# Substitutions in a nanobody designed against a DUF1822 family protein

The target is a DUF1822 family protein from Oscillatoriales.

Target sequence: MTQIELKNHPVWQDLTEVIENLDANSLVREHLELCDYKICGYWDEEDKYYEEIILPRSLSAELVSNSIGVTNKKRWIQIKFVLKANNLLAQKLGELTIIYDENLQFLDENWQINIEFV

Starting nanobody, numbered sequentially along the chain: QVQLVESGGGMVQPGGSLRLSCAASGFNFFFHYMSWVRRAPGKGPEWVSTIFHNGATTDYADSVKGRFTISRDNAKNTLYLQMNSLKPEDTALYYCAKVSFDGGEDSYYWGQGTQVTVSS

A model of the two together, with the target as the first chain:
């Protein structure tokens, strides 16, 4: 039996405010600069291995989603970006998901790359 | 799809040396701290050593301190464990390990391991 009315809970406004105040563009650019716009060691969906994938520095990174997770011992923020070529076709280069803890310290990343456009 | 492939194990006499390697792929190796963990026959996993992304911050279990050296080559996506002055109690299956964060819980990726056997 649930004792909390989740639909109208004030926590949703607080979470929305946190997400709206995250500077996702700065976070993704900082991350890309730290990895020098390179992915080292990538296996595609056909199990082909690429020792290095170099992303164009002109790419656009567009926010797709934010999520905030909580357990009794852990809090994290997951931010997903779509990466597109900076050209007229705006080809989808792939997706990057970055996961941070509650102090914005890196926890993990996941890449999905469209190899033919990189 | 994280992949970790350990190699360099073998049979060696007490006092000998071995160098283990771990080839990492499917993630950006630079960002992640990496560990060696071992499993002796009939025992659970025992943490051996951890190296941080900067390559200079390392930590070791007391049982191996002074004898084992962890290192990494971020350009080659490779983790190493230099094992000197090996003892029979070092006999184990050695794994390199990466912590992943998926769905709110830590999960650990291990390779198949490389066997180290120290016996006369």
């Amino acid at each position: 039996m649930t004792q909390i009315e989740l639909k109208n809970h004030p926590v949703w406004q607080d979470l929305t405010e946190v997400i709206e105040n995250l500077d996702a563009n700065s976070l993704v650019r900082e991350h890309l600069e730290l990895c020098d716009y390179k992915i080292c060691g990538y296996w595609d969906e056909e199990d082909k291995y690429y020792e290095e994938i170099i992303l164009p520095r002109s790419l656009s990174a567009e926010l797709v989603s934010n999520s905030i997770g909580v357990t009794n011992k852990k809090r994290w923020i997951q931010i997903k970006f779509v990466l597109k070529a900076n050209n007229l076709l705006a080809q989808k280069l792939g997706e990057l998901t970055i996961i941070y803890d509650e102090n914005l310290q890196f926890l993990d990343e996941n890449w999905q790359i469209n190899i033919e456009f990189v | 799809q994280v992949q970790l492939v350990e190699s360099g194990g073998g049979m060696v006499q007490p006092g000998g040396s071995l160098r283990l390697s771990c080839a990492a792929s499917g993630f950006n190796f630079f960002f992640h701290y990496m560990s060696w963990v071992r499993r002796a026959p009939g025992k659970g996993p025992e943490w051996v050593s951890t190296i941080f992304h900067n390559g200079a911050t390392t930590d070791y279990a007391d049982s191996v301190k002074g004898r084992f050296t962890i290192s990494r080559d971020n350009a080659k996506n490779t983790l190493y464990l230099q094992m000197n002055s090996l003892k029979p109690e070092d006999t184990a299956l050695y794994y390199c390990a990466k912590v992943s964060f998926d769905g709110g819980e830590d999960s650990y990726y291990w390779g198949q391991g490389t066997q180290v056997t120290v016996s006369s």

All structures and effects on binding described here are computed from a model's assessment of the interface, and none has been measured.

Step 1. The substitution N28W, in the binder's CDR1 loop, makes predicted binding weaker. It trades a small polar amide for a large aromatic ring. The model cannot place either version on the target with confidence, so there are no reliable contacts to explain the difference. The starting design remains the parent sequence, on which the next variant is built.

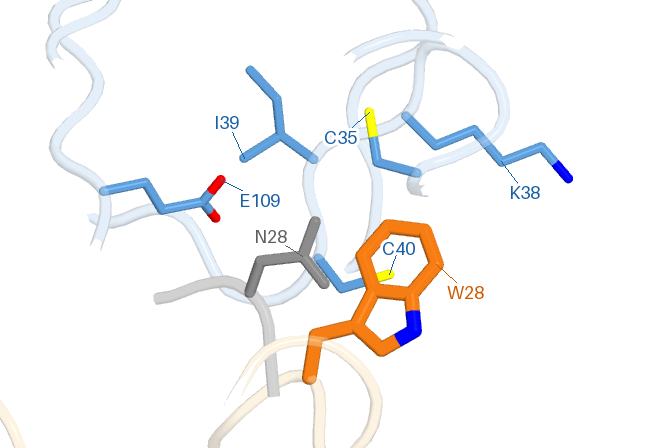
Binder substitution N28W near target C35, K38, C40 and E109, with the old side chain in gray, the new one in orange and target residues in blue. These views use one predicted model apiece and draw its polar contacts as dashes; some don't hold up in repeat predictions, and the text doesn't count them.

Step 2. F27K replaces the neighbouring CDR1 phenylalanine with a positively charged lysine and comes out behind in the prediction. Again neither version has a dependable binding position, which leaves the cause open. F27 stays.

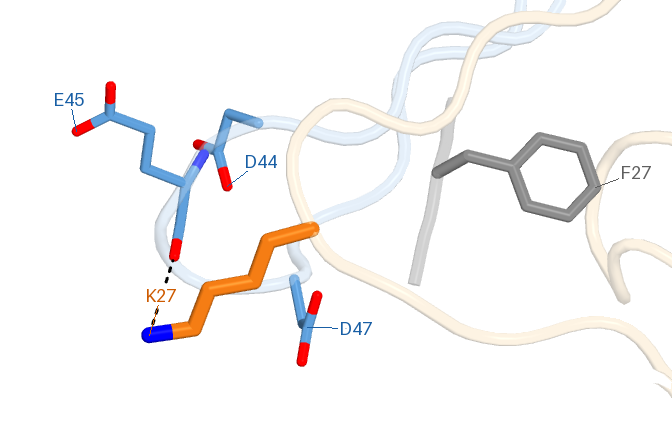
Binder substitution F27K with target D44, E45 and D47, the old binder overlaid on the new pose.

Step 3. With F31L and H32Y made together in CDR1, predicted binding is far stronger. The nanobody now settles in a definite place on the target. Binder L31 packs against target H31, L34, F106 and E109, while binder Y32 lies against target F106 and D108 and forms a hydrogen bond to D108. Leucine plausibly suits this partly hydrophobic patch, and tyrosine offers both a ring for packing and a hydroxyl for an acidic partner. The gain belongs to the pair, since neither was made alone, and both enter the parent sequence.

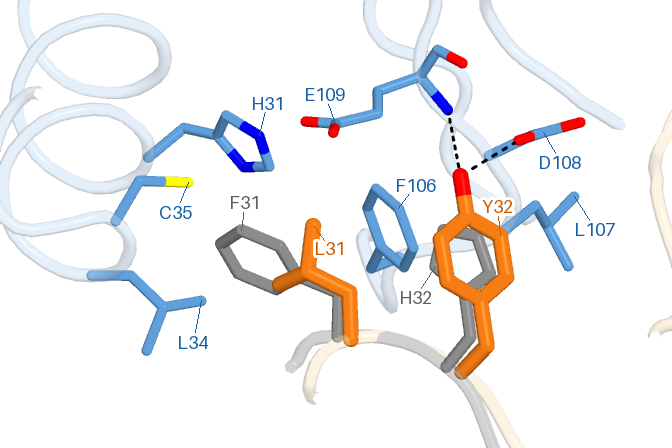
Binder substitutions F31L and H32Y beside target H31, L34, F106, D108 and E109.

Step 4. Y32H, combined with S100D in CDR3, is predicted to be very harmful. In the parent sequence, Y32 packs and hydrogen-bonds at target D108, which binder S100 only grazes. The variant has no reliable placement. Histidine may be too short to stand in for tyrosine, and the new aspartate may repel target D108, but this step cannot separate the two effects.

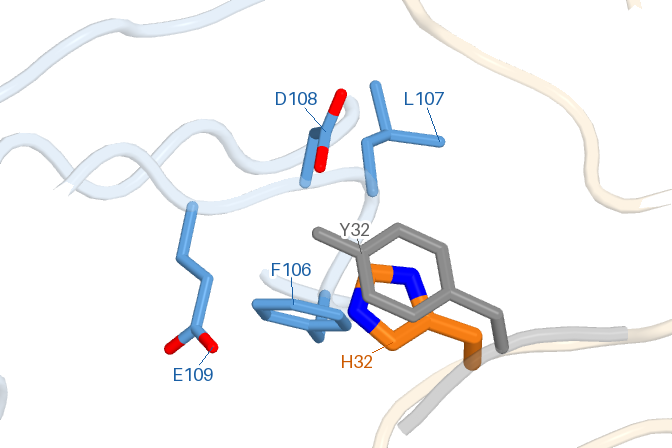
Binder substitution Y32H with target F106, L107, D108 and E109.

Step 5. N28R leaves the nanobody far less likely to bind, by the model. Binder N28 hydrogen-bonds to the backbone of target C40 and to target E109, against which it also packs. With arginine, the model no longer finds a convincing complex. A positive charge near a glutamate looks attractive, but the long side chain probably cannot reproduce the close geometry of the small amide.

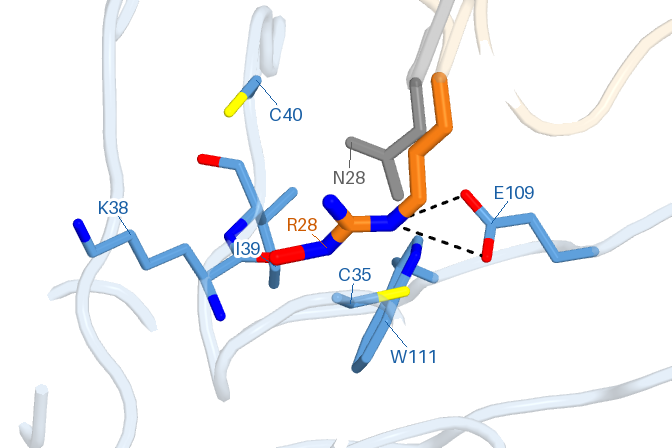
Binder substitution N28R among target K38, C40, E109 and W111.

Step 6. The CDR1 variant G26I is expected to be a weaker binder. Glycine only brushes target G41, W43 and Y49, whereas isoleucine packs against G41 and Y49. Elsewhere, however, binder Q1 loses its contact with target W43, and binder L31 its contact with target L34. The branched side chain may gain local packing at the cost of how the rest of the loop sits. G26 is kept.

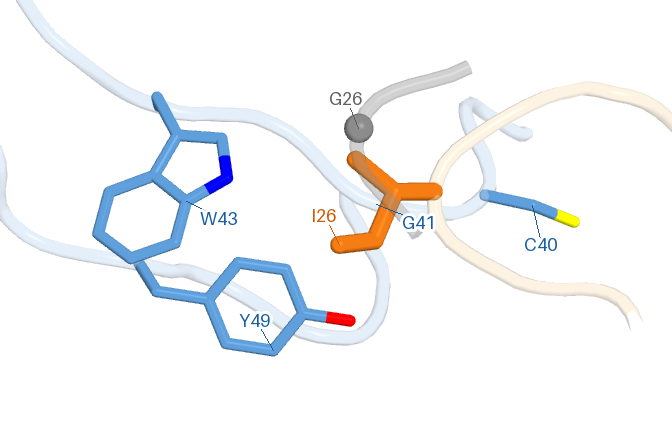
Binder substitution G26I next to target G41, W43 and Y49.

Step 7. Pairing L31M with F101W in CDR3 makes predicted binding much weaker. In the parent sequence, F101 nestles among target K74, W76, I99 and L107, and its backbone hydrogen-bonds to target D108, while binder L31 occupies the patch around target F106. The variant cannot be positioned with confidence. Both replacements are still hydrophobic, which suggests that shape matters at one or both sites.

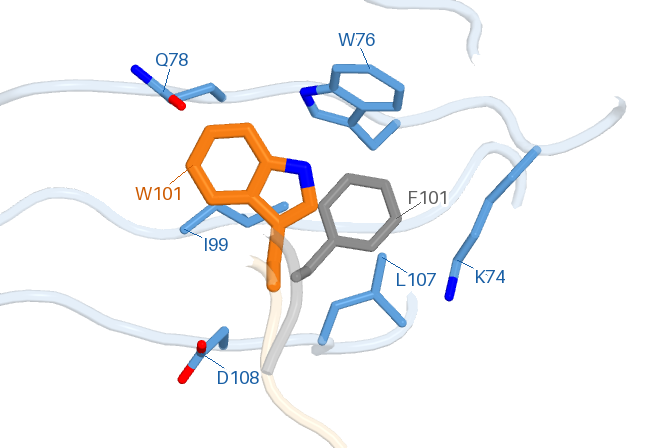
Binder substitution F101W with target K74, W76, I99, L107 and D108.

Step 8. Y32H returns, this time with S100R, and the variant comes out far behind in the prediction. The contacts of binder Y32 with target F106 and D108 give way to an uncertain complex. Opposite charges at binder position 100 have now produced the same result alongside histidine. That casts suspicion on the shared Y32H, although position 100 might also tolerate neither charged residue.

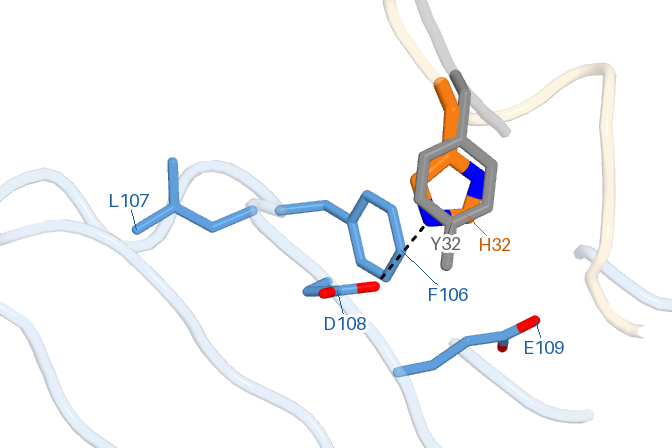
Binder substitution Y32H facing target residues F106 through E109.

Step 9. L31I, a swap between isomers, is predicted to be harmful. Isoleucine keeps the packing against target L34, F106 and E109, but touches target C35 in place of target H31. Because size and hydrophobicity hardly change, the likely cause is shape: isoleucine branches closer to the backbone and seems to fit this patch less well. The parent sequence keeps L31.

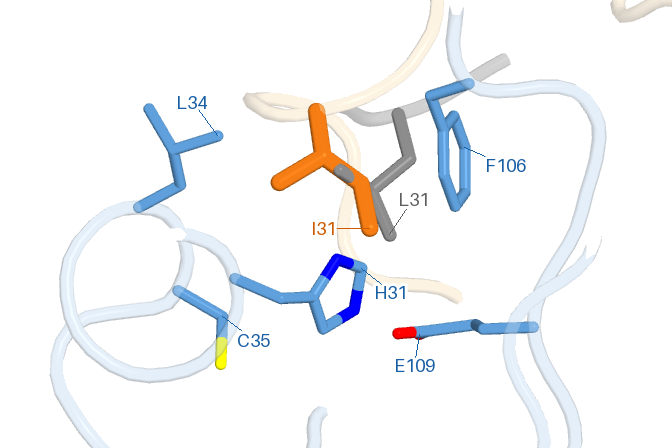
Binder substitution L31I with target H31, L34, C35, F106 and E109.

Step 10. A variant carrying F27H and Y32W is less likely to bind, by the model. Binder F27 only skims target C40 and G41, whereas H27 makes a backbone-to-backbone hydrogen bond with G41, bonds to the backbone of target E109, and packs against E109 and target W111. New hydrogen bonds also link binder S25, N28 and Y33 to target W43, C40 and F106, respectively. However, binder W32 has no lasting contact, binder L31 leaves target H31, and binder F101 leaves target K74 and W76. The added bonds apparently do not repay the losses at these three positions, and neither substitution is kept.

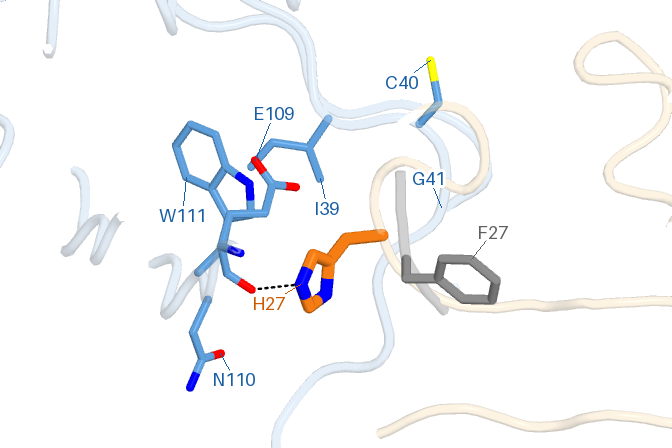
Binder substitution F27H near target C40, G41, E109 and W111.

Step 11. F27V together with G104K in CDR3 gives weaker predicted binding. Binder V27 has only a glancing contact with target C40. Binder G104 hydrogen-bonds through its backbone to target T71; lysine merely brushes T71 and target N72, and binder G103 takes over the bond. Losing glycine's flexibility may disturb the loop, but the contacts do not show which substitution is responsible.

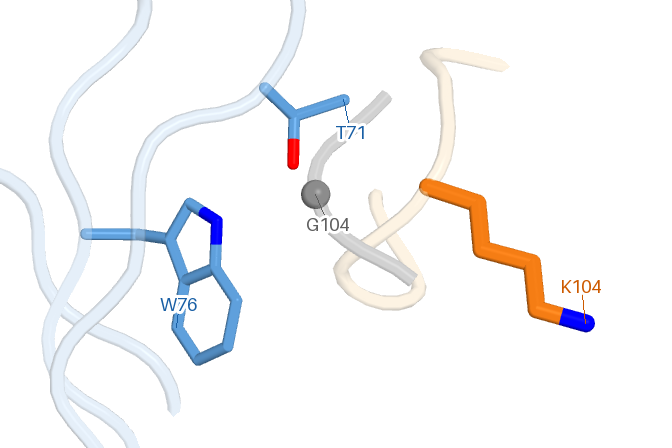
Binder substitution G104K with target T71 and W76.

Step 12. Y32F and the CDR2 substitution F52D jointly come out behind in the prediction. Binder F32 still packs against target F106 and D108 and also reaches E109, but without a hydroxyl it loses the hydrogen bond to D108. Binder position 52 has no consistent target contact before or after. The missing bond is therefore the simpler explanation, though an indirect effect of F52D remains possible.

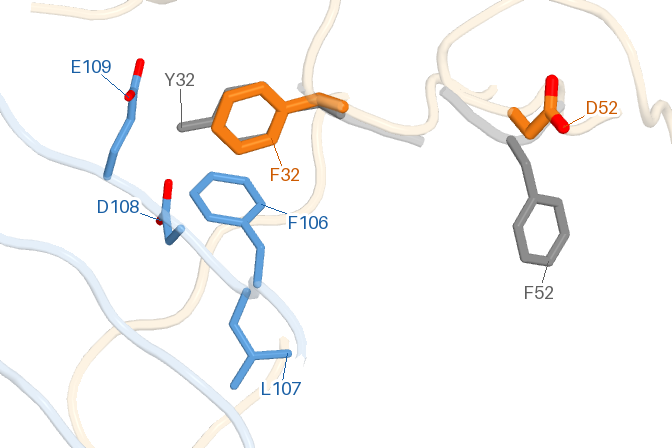
Binder substitutions Y32F and F52D, shown with target F106, D108 and E109.

Step 13. Y32N on its own is expected to give a much weaker binder. Asparagine can form hydrogen bonds, but it lacks the ring and reach with which tyrosine engages target F106 and D108, and the model loses confidence in the complex. This step isolates binder position 32 and supports the inference that polarity alone is not enough there.

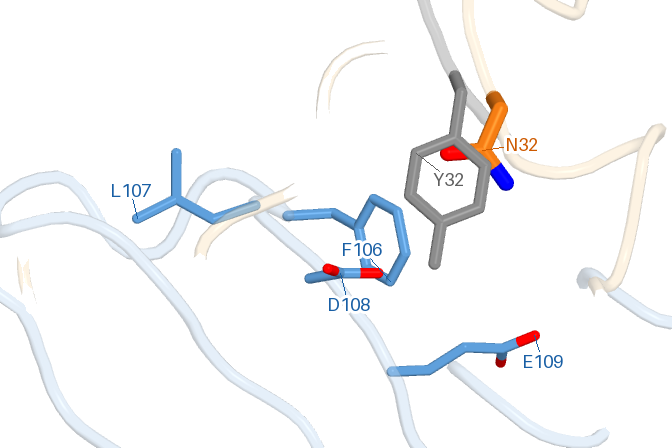
Binder substitution Y32N beside target F106, L107, D108 and E109.

Step 14. Y33R, in CDR1, is predicted to be helpful. Binder Y33 has no stable contact with the target, while arginine lightly touches target F106 and L107. Binder Q1 gains a backbone hydrogen bond to target Y49, but binder N28 loses its bonds to target C40 and E109, and binder L31 loses its packing against target L34. These mixed changes do not clearly explain the gain, although a positive charge may suit the acidic neighbourhood of target D108. R33 joins the parent sequence.

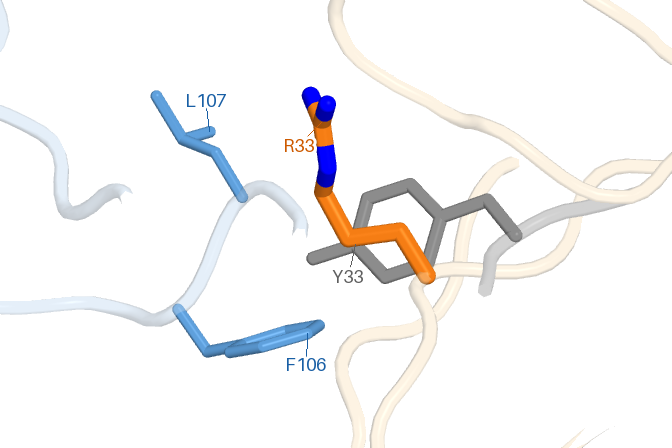
Binder substitution Y33R next to target F106 and L107.

Step 15. With F101M and D106T, both in CDR3, predicted binding is far weaker. Binder M101 retains the backbone hydrogen bond to target D108 and the packing against target W76, but no longer reaches target I99 or L107. Binder T106 loses the salt bridge that aspartate makes with target K74. Hydrogen bonds gained from binder F27 to target C40, and from binder N28 to target C40 and E109, do not make up the difference. The lost ring, the lost charge or both could be responsible.

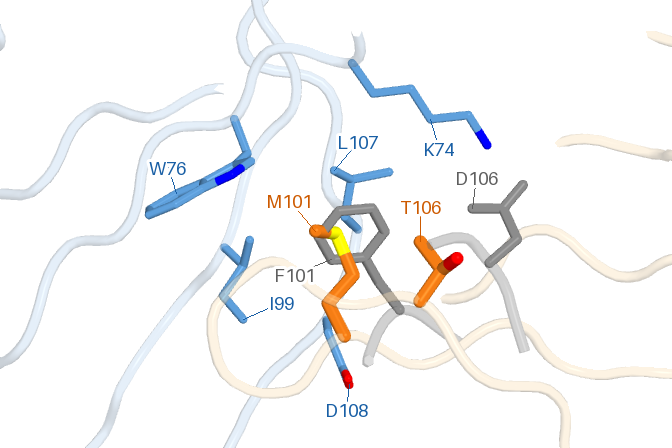
Binder substitutions F101M and D106T with target K74, W76, I99, L107 and D108.

Step 16. F30L, in CDR1, comes out ahead in the prediction. Phenylalanine rests against target L34 and C35, both in a helix, whereas leucine touches only L34. The contacts alone do not account for the improvement; perhaps the smaller hydrophobic side chain sits more easily against the helix. L30 is carried into the parent sequence.

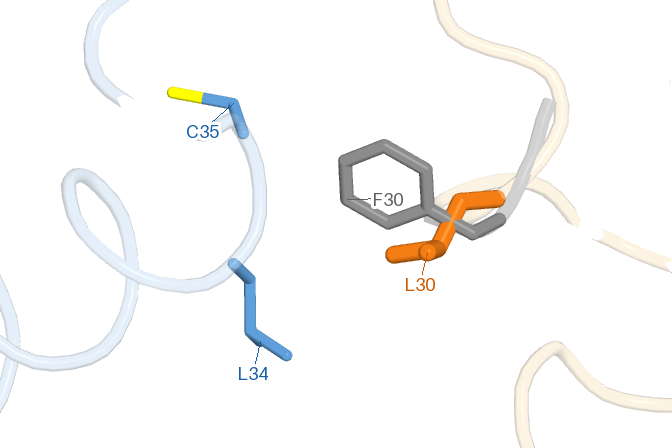
Binder substitution F30L beside target L34 and C35.

Step 17. By the model, N28D makes the nanobody much less likely to bind. Aspartate packs against target C40 just as asparagine does, but the binder shifts on the target and its L30 loses contact with target L34. The two side chains are nearly the same size, so the new negative charge, perhaps repelled by target E109, or the loss of the amide's hydrogen-bond donor is a plausible cause. N28 stays.

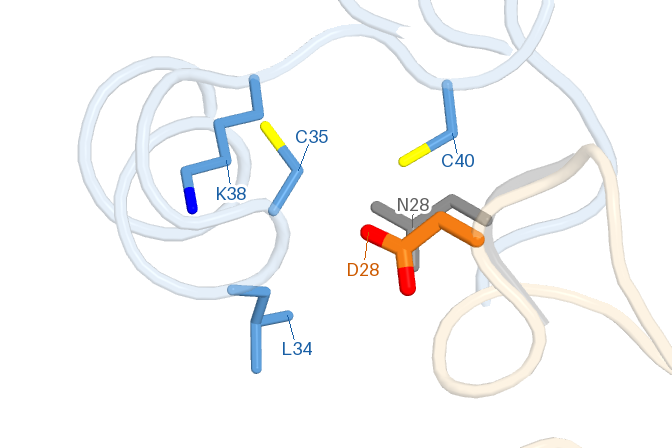
Binder substitution N28D with target L34, C35, K38 and C40.

The best design overall is the one from step 16. It carries F30L, F31L, H32Y and Y33R, its modelled interface is confident, and its predicted binding is far stronger than that of the starting nanobody.

Final sequence: QVQLVESGGGMVQPGGSLRLSCAASGFNFLLYRMSWVRRAPGKGPEWVSTIFHNGATTDYADSVKGRFTISRDNAKNTLYLQMNSLKPEDTALYYCAKVSFDGGEDSYYWGQGTQVTVSS

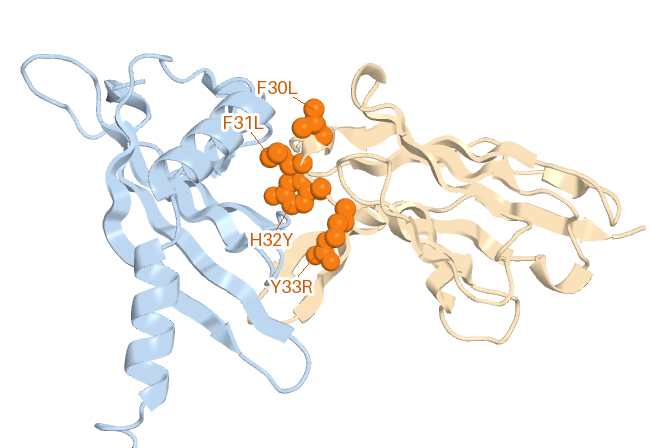
The whole final complex, with the target in pale blue, the binder in pale orange and the side chains that differ from the start as orange spheres.

Against this target, the predictions favor a binder whose CDR1 and CDR3 meet around target F106, L107 and D108. In CDR1, they favor leucine at position 30 against target L34, leucine at 31 against target H31, L34 and F106, and tyrosine at 32, which packs against target F106 and hydrogen-bonds to D108. The small neutral amide of binder N28 is preferred beside target C40. Arginine is favored over tyrosine at binder position 33, even though it ends up near the like charge of target K74. In CDR3, the preferred combination is F101, packed among target K74, W76, I99 and L107 with its backbone bonded to D108, and the acidic binder D106, paired with target K74. Binder Q1 adds a backbone hydrogen bond to target Y49.

The predictions disfavor bulky or charged residues at binder position 28, isoleucine at 26 or 31, and asparagine at 32. The other replacements of binder Y32, and those of F101, G104 and D106, also fall behind, though only as parts of double substitutions. Extra contacts around binder positions 25 to 28 bring no net predicted benefit when packing at 31, 32 or 101 is lost with them.